Engineer: A tryptophan in a loop marks the site on our target, an LLM class flavin-dependent oxidoreductase from the Terrabacteria group.

The target sequence is: MLPIVARQADAWHAFGSDDSLARKSRLLDQLAEKAGRDPNAILRSASLSLSRPWDQVRRRAAHLRAAGFGYLIAEWPSEGKGRLSEFVEKVLPELAG

The starting nanobody is: QVQLQESGGGLVQAGGSLRLSCAASGTISGYFGLGWYRQAPGKEREFVAAIGSGGSTDYADSVKGRFTISRDNAKNTVYLQMNSLKPEDTAVYYCAVLVIHLRRRSLDAYWGQGTQVTVSS

A model of the two together, with the target as the first chain:
């Protein structure tokens, strides 16, 4: 799975815990270099639930950014669009910073 | 990046049914969260339904009980089954994935091209 991504893919969407994704991302770096590719040429994404406490949302985003993930797929919050609006107004400006 | 293609729109009489499909490709394969939105002429794009990667669903009040969102992970496709259609359901229907860009601190939607649904009385 990862060796194929390292050789052929422009992007990779991954699932797992923060630590699991960090390990896979480091392995992807190593495999891409072995295949003669720039590891940074591979865009990395994971999902982010907006239904968790905002501190947890911030921590996951920061952890994934440190692990080389550039964008996250926002999971639609079970609380509905009001929760999404709150994320945009109150949380998003503080992410990764 | 993510490429989304809607299909299944058309002309249908009030009370009829349509099934929309949203096929996803590019950076996302397998389980992903996706929403359906619609826009009638002269109106703002509005939320219709969403399905999360874990299978949870949410619906706008105006469509609850009539529309059903589902997913076929093997085909990377999300469906919107629309029953008991009304003229007020007439709109271009879009699927979208919401993406957080970490460095830019932005939330963007990646939209499909849209599919027209027209419900005649």
């Amino acid at each position: 799975m990862l060796p194929i991504v390292a050789r052929q893919a422009d992007a990779w969407h991954a699932f797992g815990s923060d630590d699991s994704l960090a390990r896979k991302s480091r392995l992807l770096d190593q495999l891409a270099e072995k295949a003669g590719r720039d590891p940074n040429a591979i865009l990395r994404s994971a999902s982010l639930s907006l239904s968790r406490p905002w501190d947890q949302v911030r921590r996951r985003a920061a952890h994934l950014r440190a692990a080389g993930f550039g964008y996250l797929i926002a999971e639609w919050p079970s609380e509905g669009k009001g929760r999404l609006s709150e994320f945009v107004e109150k949380v998003l400006p503080e992410l990764a910073g | 990046q993510v490429q989304l293609q809607e299909s299944g729109g058309g002309l249908v009489q009030a009370g009829g049914s349509l099934r929309l499909s949203c096929a996803a490709s590019g950076t996302i394969s397998g389980y992903f969260g996706l929403g359906w939105y619609r826009q009638a002429p002269g109106k703002e794009r509005e939320f219709v339904a969403a399905i999360g990667s874990g299978g949870s669903t949410d619906y706008a009040d105006s469509v609850k009980g009539r529309f059903t969102i589902s997913r076929d992970n093997a085909k990377n496709t999300v469906y919107l089954q629309m029953n008991s259609l009304k003229p007020e359901d007439t709109a271009v229907y879009y699927c979208a994935v919401l993406v957080i860009h970490l460095r830019r601190r932005s939330l963007d939607a990646y939209w499909g091209q849209g599919t027209q649904v027209t419900v005649s009385s």

Analyst: Both chains are numbered sequentially, without antibody numbering. All structures and outcomes here are computed, not measured. The binder's CDR3 pairs with a target strand, while its framework and CDR2 help surround that tryptophan, Trp76. Each step edits the best design so far, the incumbent.

Engineer: What does L98M+I100W do in CDR3?

Analyst: It is a large predicted loss. Binder Leu98 and Ile100 originally form backbone hydrogen bonds with target Ala74 and Leu72 and rest against Leu84 and Phe87. The variant cannot be placed reliably. Tryptophan may be too bulky, but neither edit is isolated.

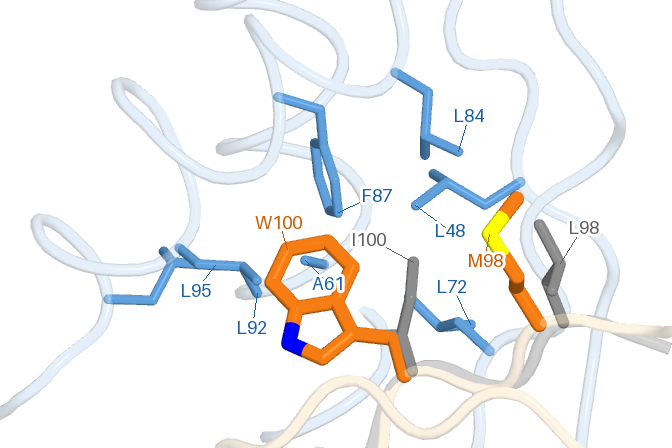
L98M+I100W, with old side chains gray, new ones orange, and target residues including Leu72, Leu84 and Phe87 blue. The close-ups each come from a single predicted structure, whose polar contacts are dashed; the text goes by what most predictions agree on, which may be fewer bonds.

Engineer: And G52T+S53G+R103K?

Analyst: The prediction is essentially unchanged. In CDR2, Ser53's hydrogen bond to target Glu75 goes, while Thr52 gains contact there, perhaps compensating. Binder Lys103 only grazes target Arg65. The start remains the incumbent.

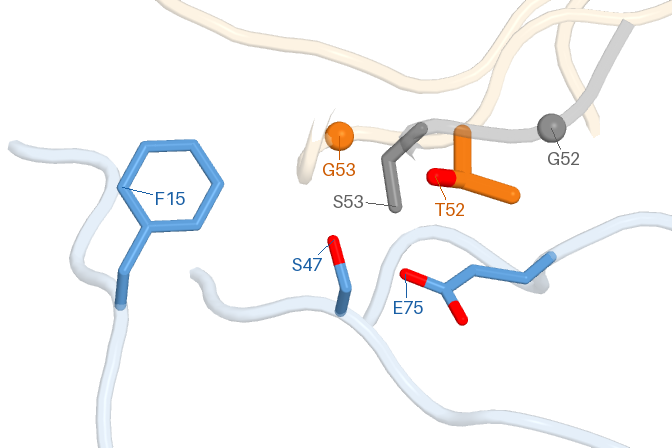
G52T+S53G near target Phe15, Ser47 and Glu75.

Engineer: What about S53R+S106Q?

Analyst: It is neutral in silico and is dropped. Binder Arg53 leaves target Glu75 despite their opposite charges, so Ser53's bond again looks dispensable. CDR3 position 106 skims target Leu92 either way.

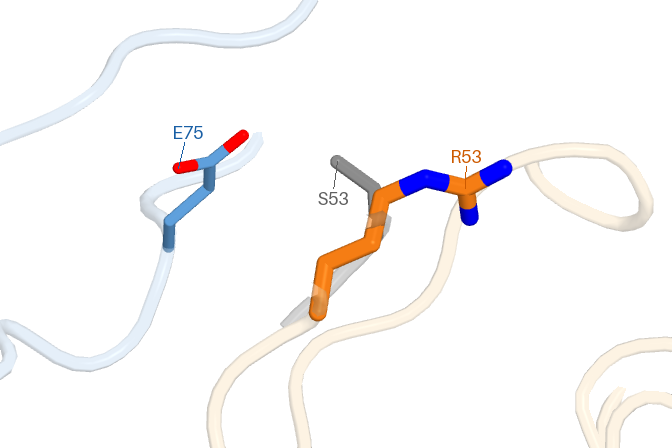
S53R with target Glu75.

Engineer: How does L98S+L102N fare?

Analyst: It is computed to be strongly unfavorable. Binder Leu98 lies against target Trp76 and Leu84, and Leu102 against target Arg65, Gly70 and Leu72. With polar replacements, no dependable arrangement emerges, plausibly because hydrophobic packing is lost.

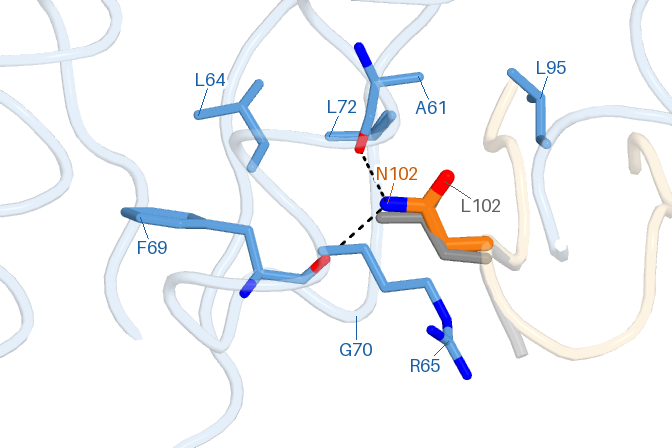
L102N among target Arg65, Gly70 and Leu72.

Engineer: And I100M+L102V?

Analyst: That underperforms in silico, and its placement is uncertain. Both original binder residues sit against target Leu72. The replacements are hydrophobic too, so shape probably matters at one position or both.

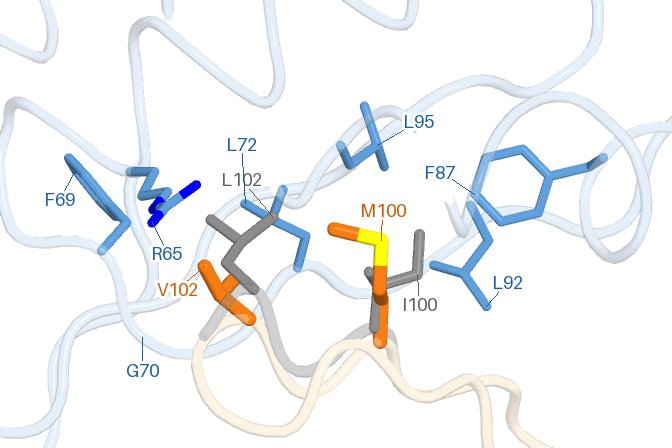
I100M+L102V near target Leu72, Phe87 and Leu95.

Engineer: What happens with I28L in CDR1?

Analyst: There is no appreciable predicted change. Binder Ile28 touches target His13, whereas leucine finds no lasting partner. That contact seems to add little here, and isoleucine stays.

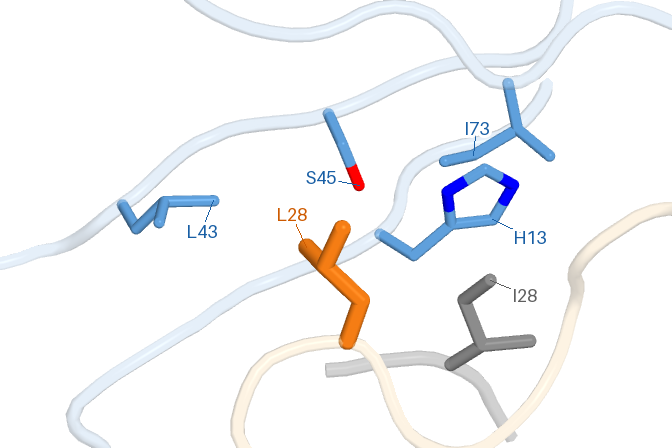
I28L near target His13, Leu43 and Ile73.

Engineer: And I100D+R103H?

Analyst: This is expected to be a much weaker binder, with no trustworthy bound structure. Putting a charge where binder Ile100 meets target Leu72 and Phe87 is the likely cost, though R103H may contribute.

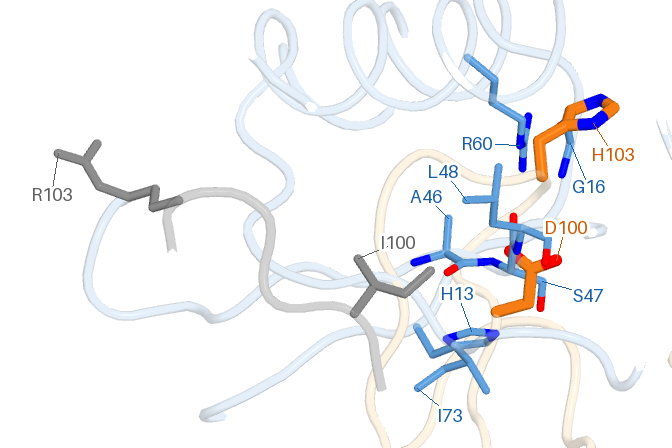
I100D+R103H overlaid on the earlier pose, with target His13, Ser47, Arg60 and Ile73.

Engineer: What about L102I+R103P?

Analyst: It ties in silico and is not kept. Binder Ile102 preserves leucine's contacts, including the backbone bond to target Gly70. Pro103 removes a positive charge beside target Arg65, yet the pair brings no net benefit.

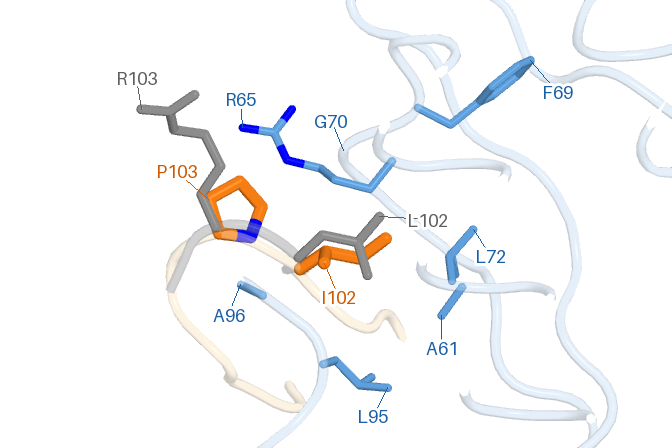
L102I+R103P beside target Arg65, Gly70 and Leu72.

Engineer: How does G35A+H101R fare?

Analyst: It is a predicted gain and becomes the incumbent. In CDR1, Ala35 reaches target Trp76, where glycine has no stable contact, although binder Tyr37 loses touch with that ring. Binder position 101 only brushes target Gly70 and Tyr71 either way. The added methyl may fill a gap, but the edits are not separated.

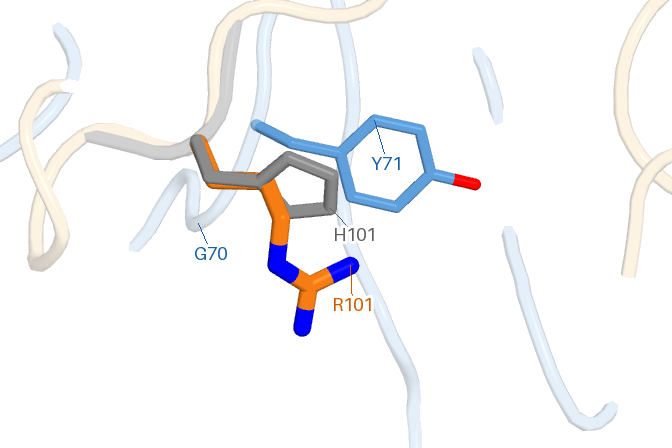
H101R beside target Gly70 and Tyr71.

Engineer: And G33N?

Analyst: It is computed to be favorable and carries forward. CDR1's Gly33 hardly reaches target Glu75. Asparagine rests against it and hydrogen-bonds to the backbone of target Ala74 and Trp76. A short amide appears well suited to these main-chain groups.

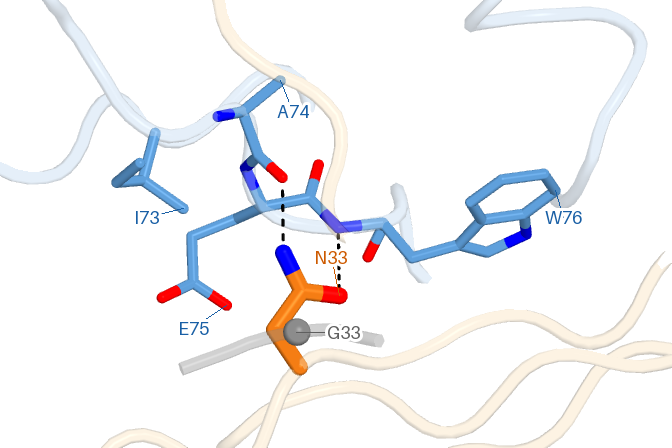
G33N with target Ala74, Glu75 and Trp76.

Engineer: What does S53F+D58N do in CDR2?

Analyst: It underperforms badly in silico. Binder position 53 trades its bond to target Glu75 for contact with Phe15. Binder Asp58 hydrogen-bonds to target Trp76 and the Lys81 backbone, while Asn58 merely grazes Ser78. Binder Asn33 also loses its Trp76 backbone bond. Losing these bonds together may be the cost.

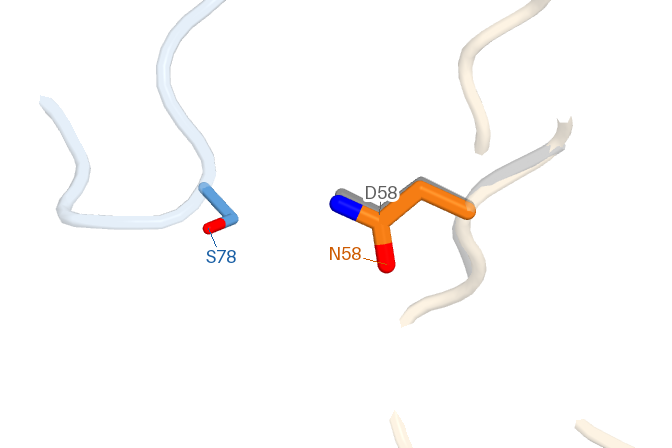
D58N near target Ser78, with the old binder overlaid on the new pose.

Engineer: What about I28L on this incumbent?

Analyst: Here it is a large predicted loss. Binder Ile28 now contacts target His13 and Ile73, and leucine keeps only His13. The starting design has no such Ile73 contact to lose, which may explain the difference.

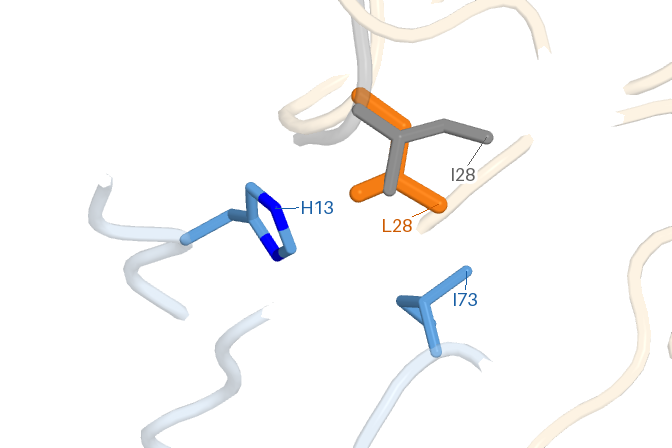
I28L beside target His13 and Ile73.

Engineer: And R101Y+R105F in CDR3?

Analyst: The pair is computed to be highly unfavorable. Binder position 101 now lies against target Tyr71 with either residue, and Phe105 adds contacts with target Arg65, Leu95 and Ala96. But the binder shifts, and its Asn33 and Phe47 lose interactions with target Trp76. The new packing may come at the expense of the wider fit.

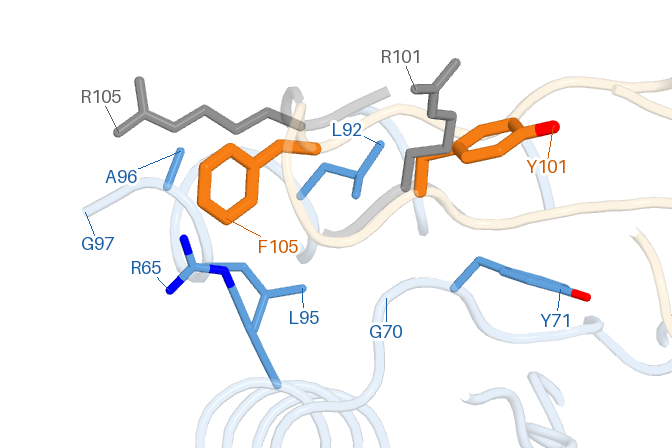
R101Y+R105F near target Arg65, Tyr71, Leu95 and Ala96.

Engineer: How does R105Q fare alone?

Analyst: It is expected to be a far weaker binder. Binder Arg105 scarcely meets the target, while glutamine hydrogen-bonds to the backbone of target Pro93. Elsewhere, binder Ala35, Asp58 and Val97 lose packing with target Trp76, Gly80 and Ile73, respectively. The local contacts do not explain the loss.

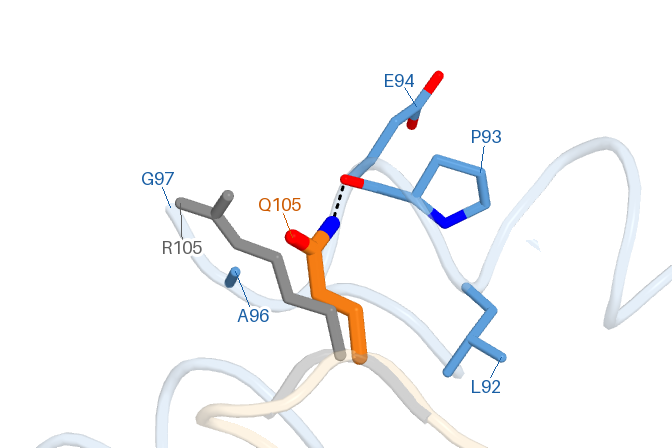
R105Q near target Leu92, Pro93 and Ala96.

Engineer: And I28L+D58N+V99I?

Analyst: It outperforms the incumbent in silico and replaces it. Binder position 28 moves from target His13 and Ile73 to Ala11 and Tyr71. CDR3's larger Ile99 keeps valine's partners, target Tyr71 and Ile73, while binder Tyr31 gains target His13 and Phe15, and binder Phe32 gains Ile73. Asn58 again gives up aspartate's hydrogen bonds. Repacking across the target strands may compensate. V99I is the only new edit, but without a step of its own it cannot take the credit.

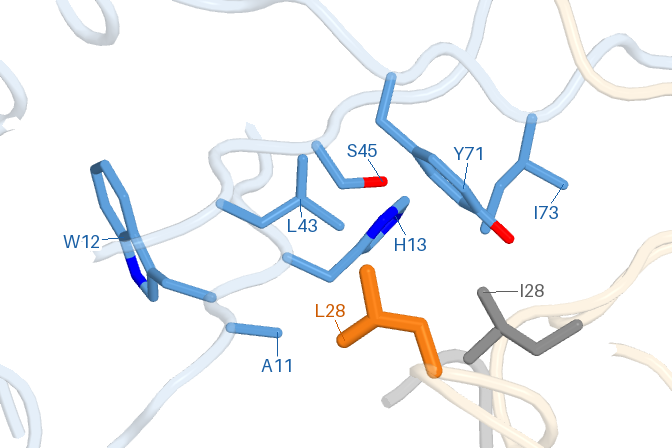
I28L among target Ala11, His13, Tyr71 and Ile73.

Engineer: What about S29A+R105Q?

Analyst: It is computed to be neutral and is not adopted. CDR1 position 29 has no consistent target partner either way. Binder Gln105 keeps arginine's contact with target Ala96 and adds a bond to the Leu92 backbone. The earlier R105Q penalty does not recur, so it seems to depend on the surrounding sequence.

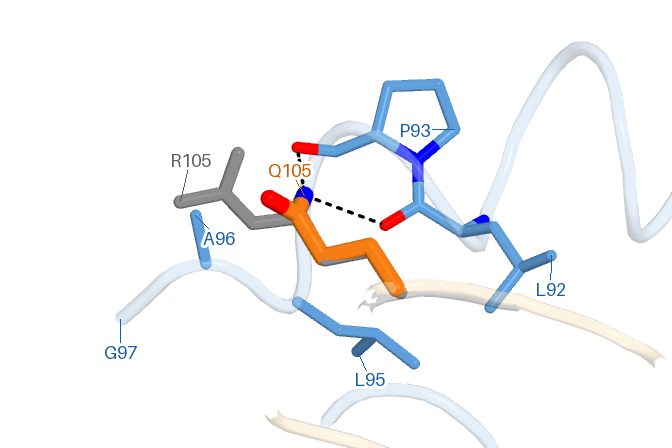
R105Q near target Leu92, Leu95 and Ala96.

Engineer: Which design comes out best?

Analyst: The one carrying I28L+G33N+G35A+D58N+V99I+H101R, a large predicted gain over the start, with a confidently modelled interface.

Its sequence is: QVQLQESGGGLVQAGGSLRLSCAASGTLSGYFNLAWYRQAPGKEREFVAAIGSGGSTNYADSVKGRFTISRDNAKNTVYLQMNSLKPEDTAVYYCAVLIIRLRRRSLDAYWGQGTQVTVSS

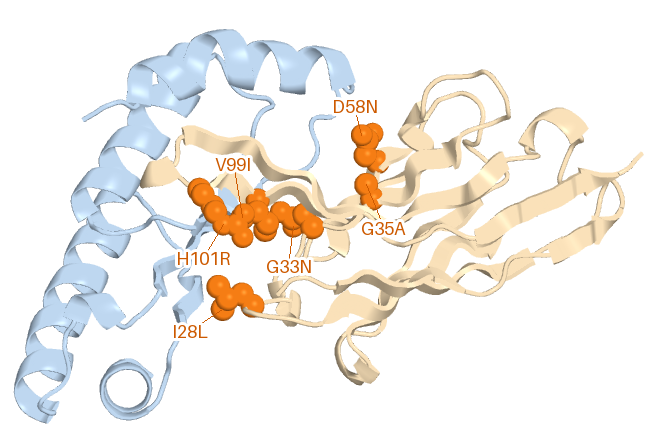
The final complex, with the target pale blue, the binder pale orange, and side chains that differ from the start as orange spheres.

Engineer: So what does this target want from a binder?

Analyst: The predictions favor a CDR3 whose Leu98, Ile100 and Leu102 pair backbones with target Ala74, Leu72 and Gly70. Their branched hydrophobic side chains cover a patch including target Leu72, Leu84 and Phe87. Isoleucine is tolerated at 102, but the pairs bringing polar, charged or otherwise reshaped residues into this trio all lose.

Around target Trp76, they favor a short amide at binder position 33, the only gain isolated to one edit, alongside a small alanine at 35. Over target His13, Tyr71 and Ile73, they favor the binder's hydrophobic Leu28, Tyr31, Phe32 and Ile99 as a group.

They argue against transferring I28L, D58N or R105Q without their context, and against adding aromatics at binder positions 101 and 105 together. An extra local contact is no predicted advantage unless the whole interface accommodates it.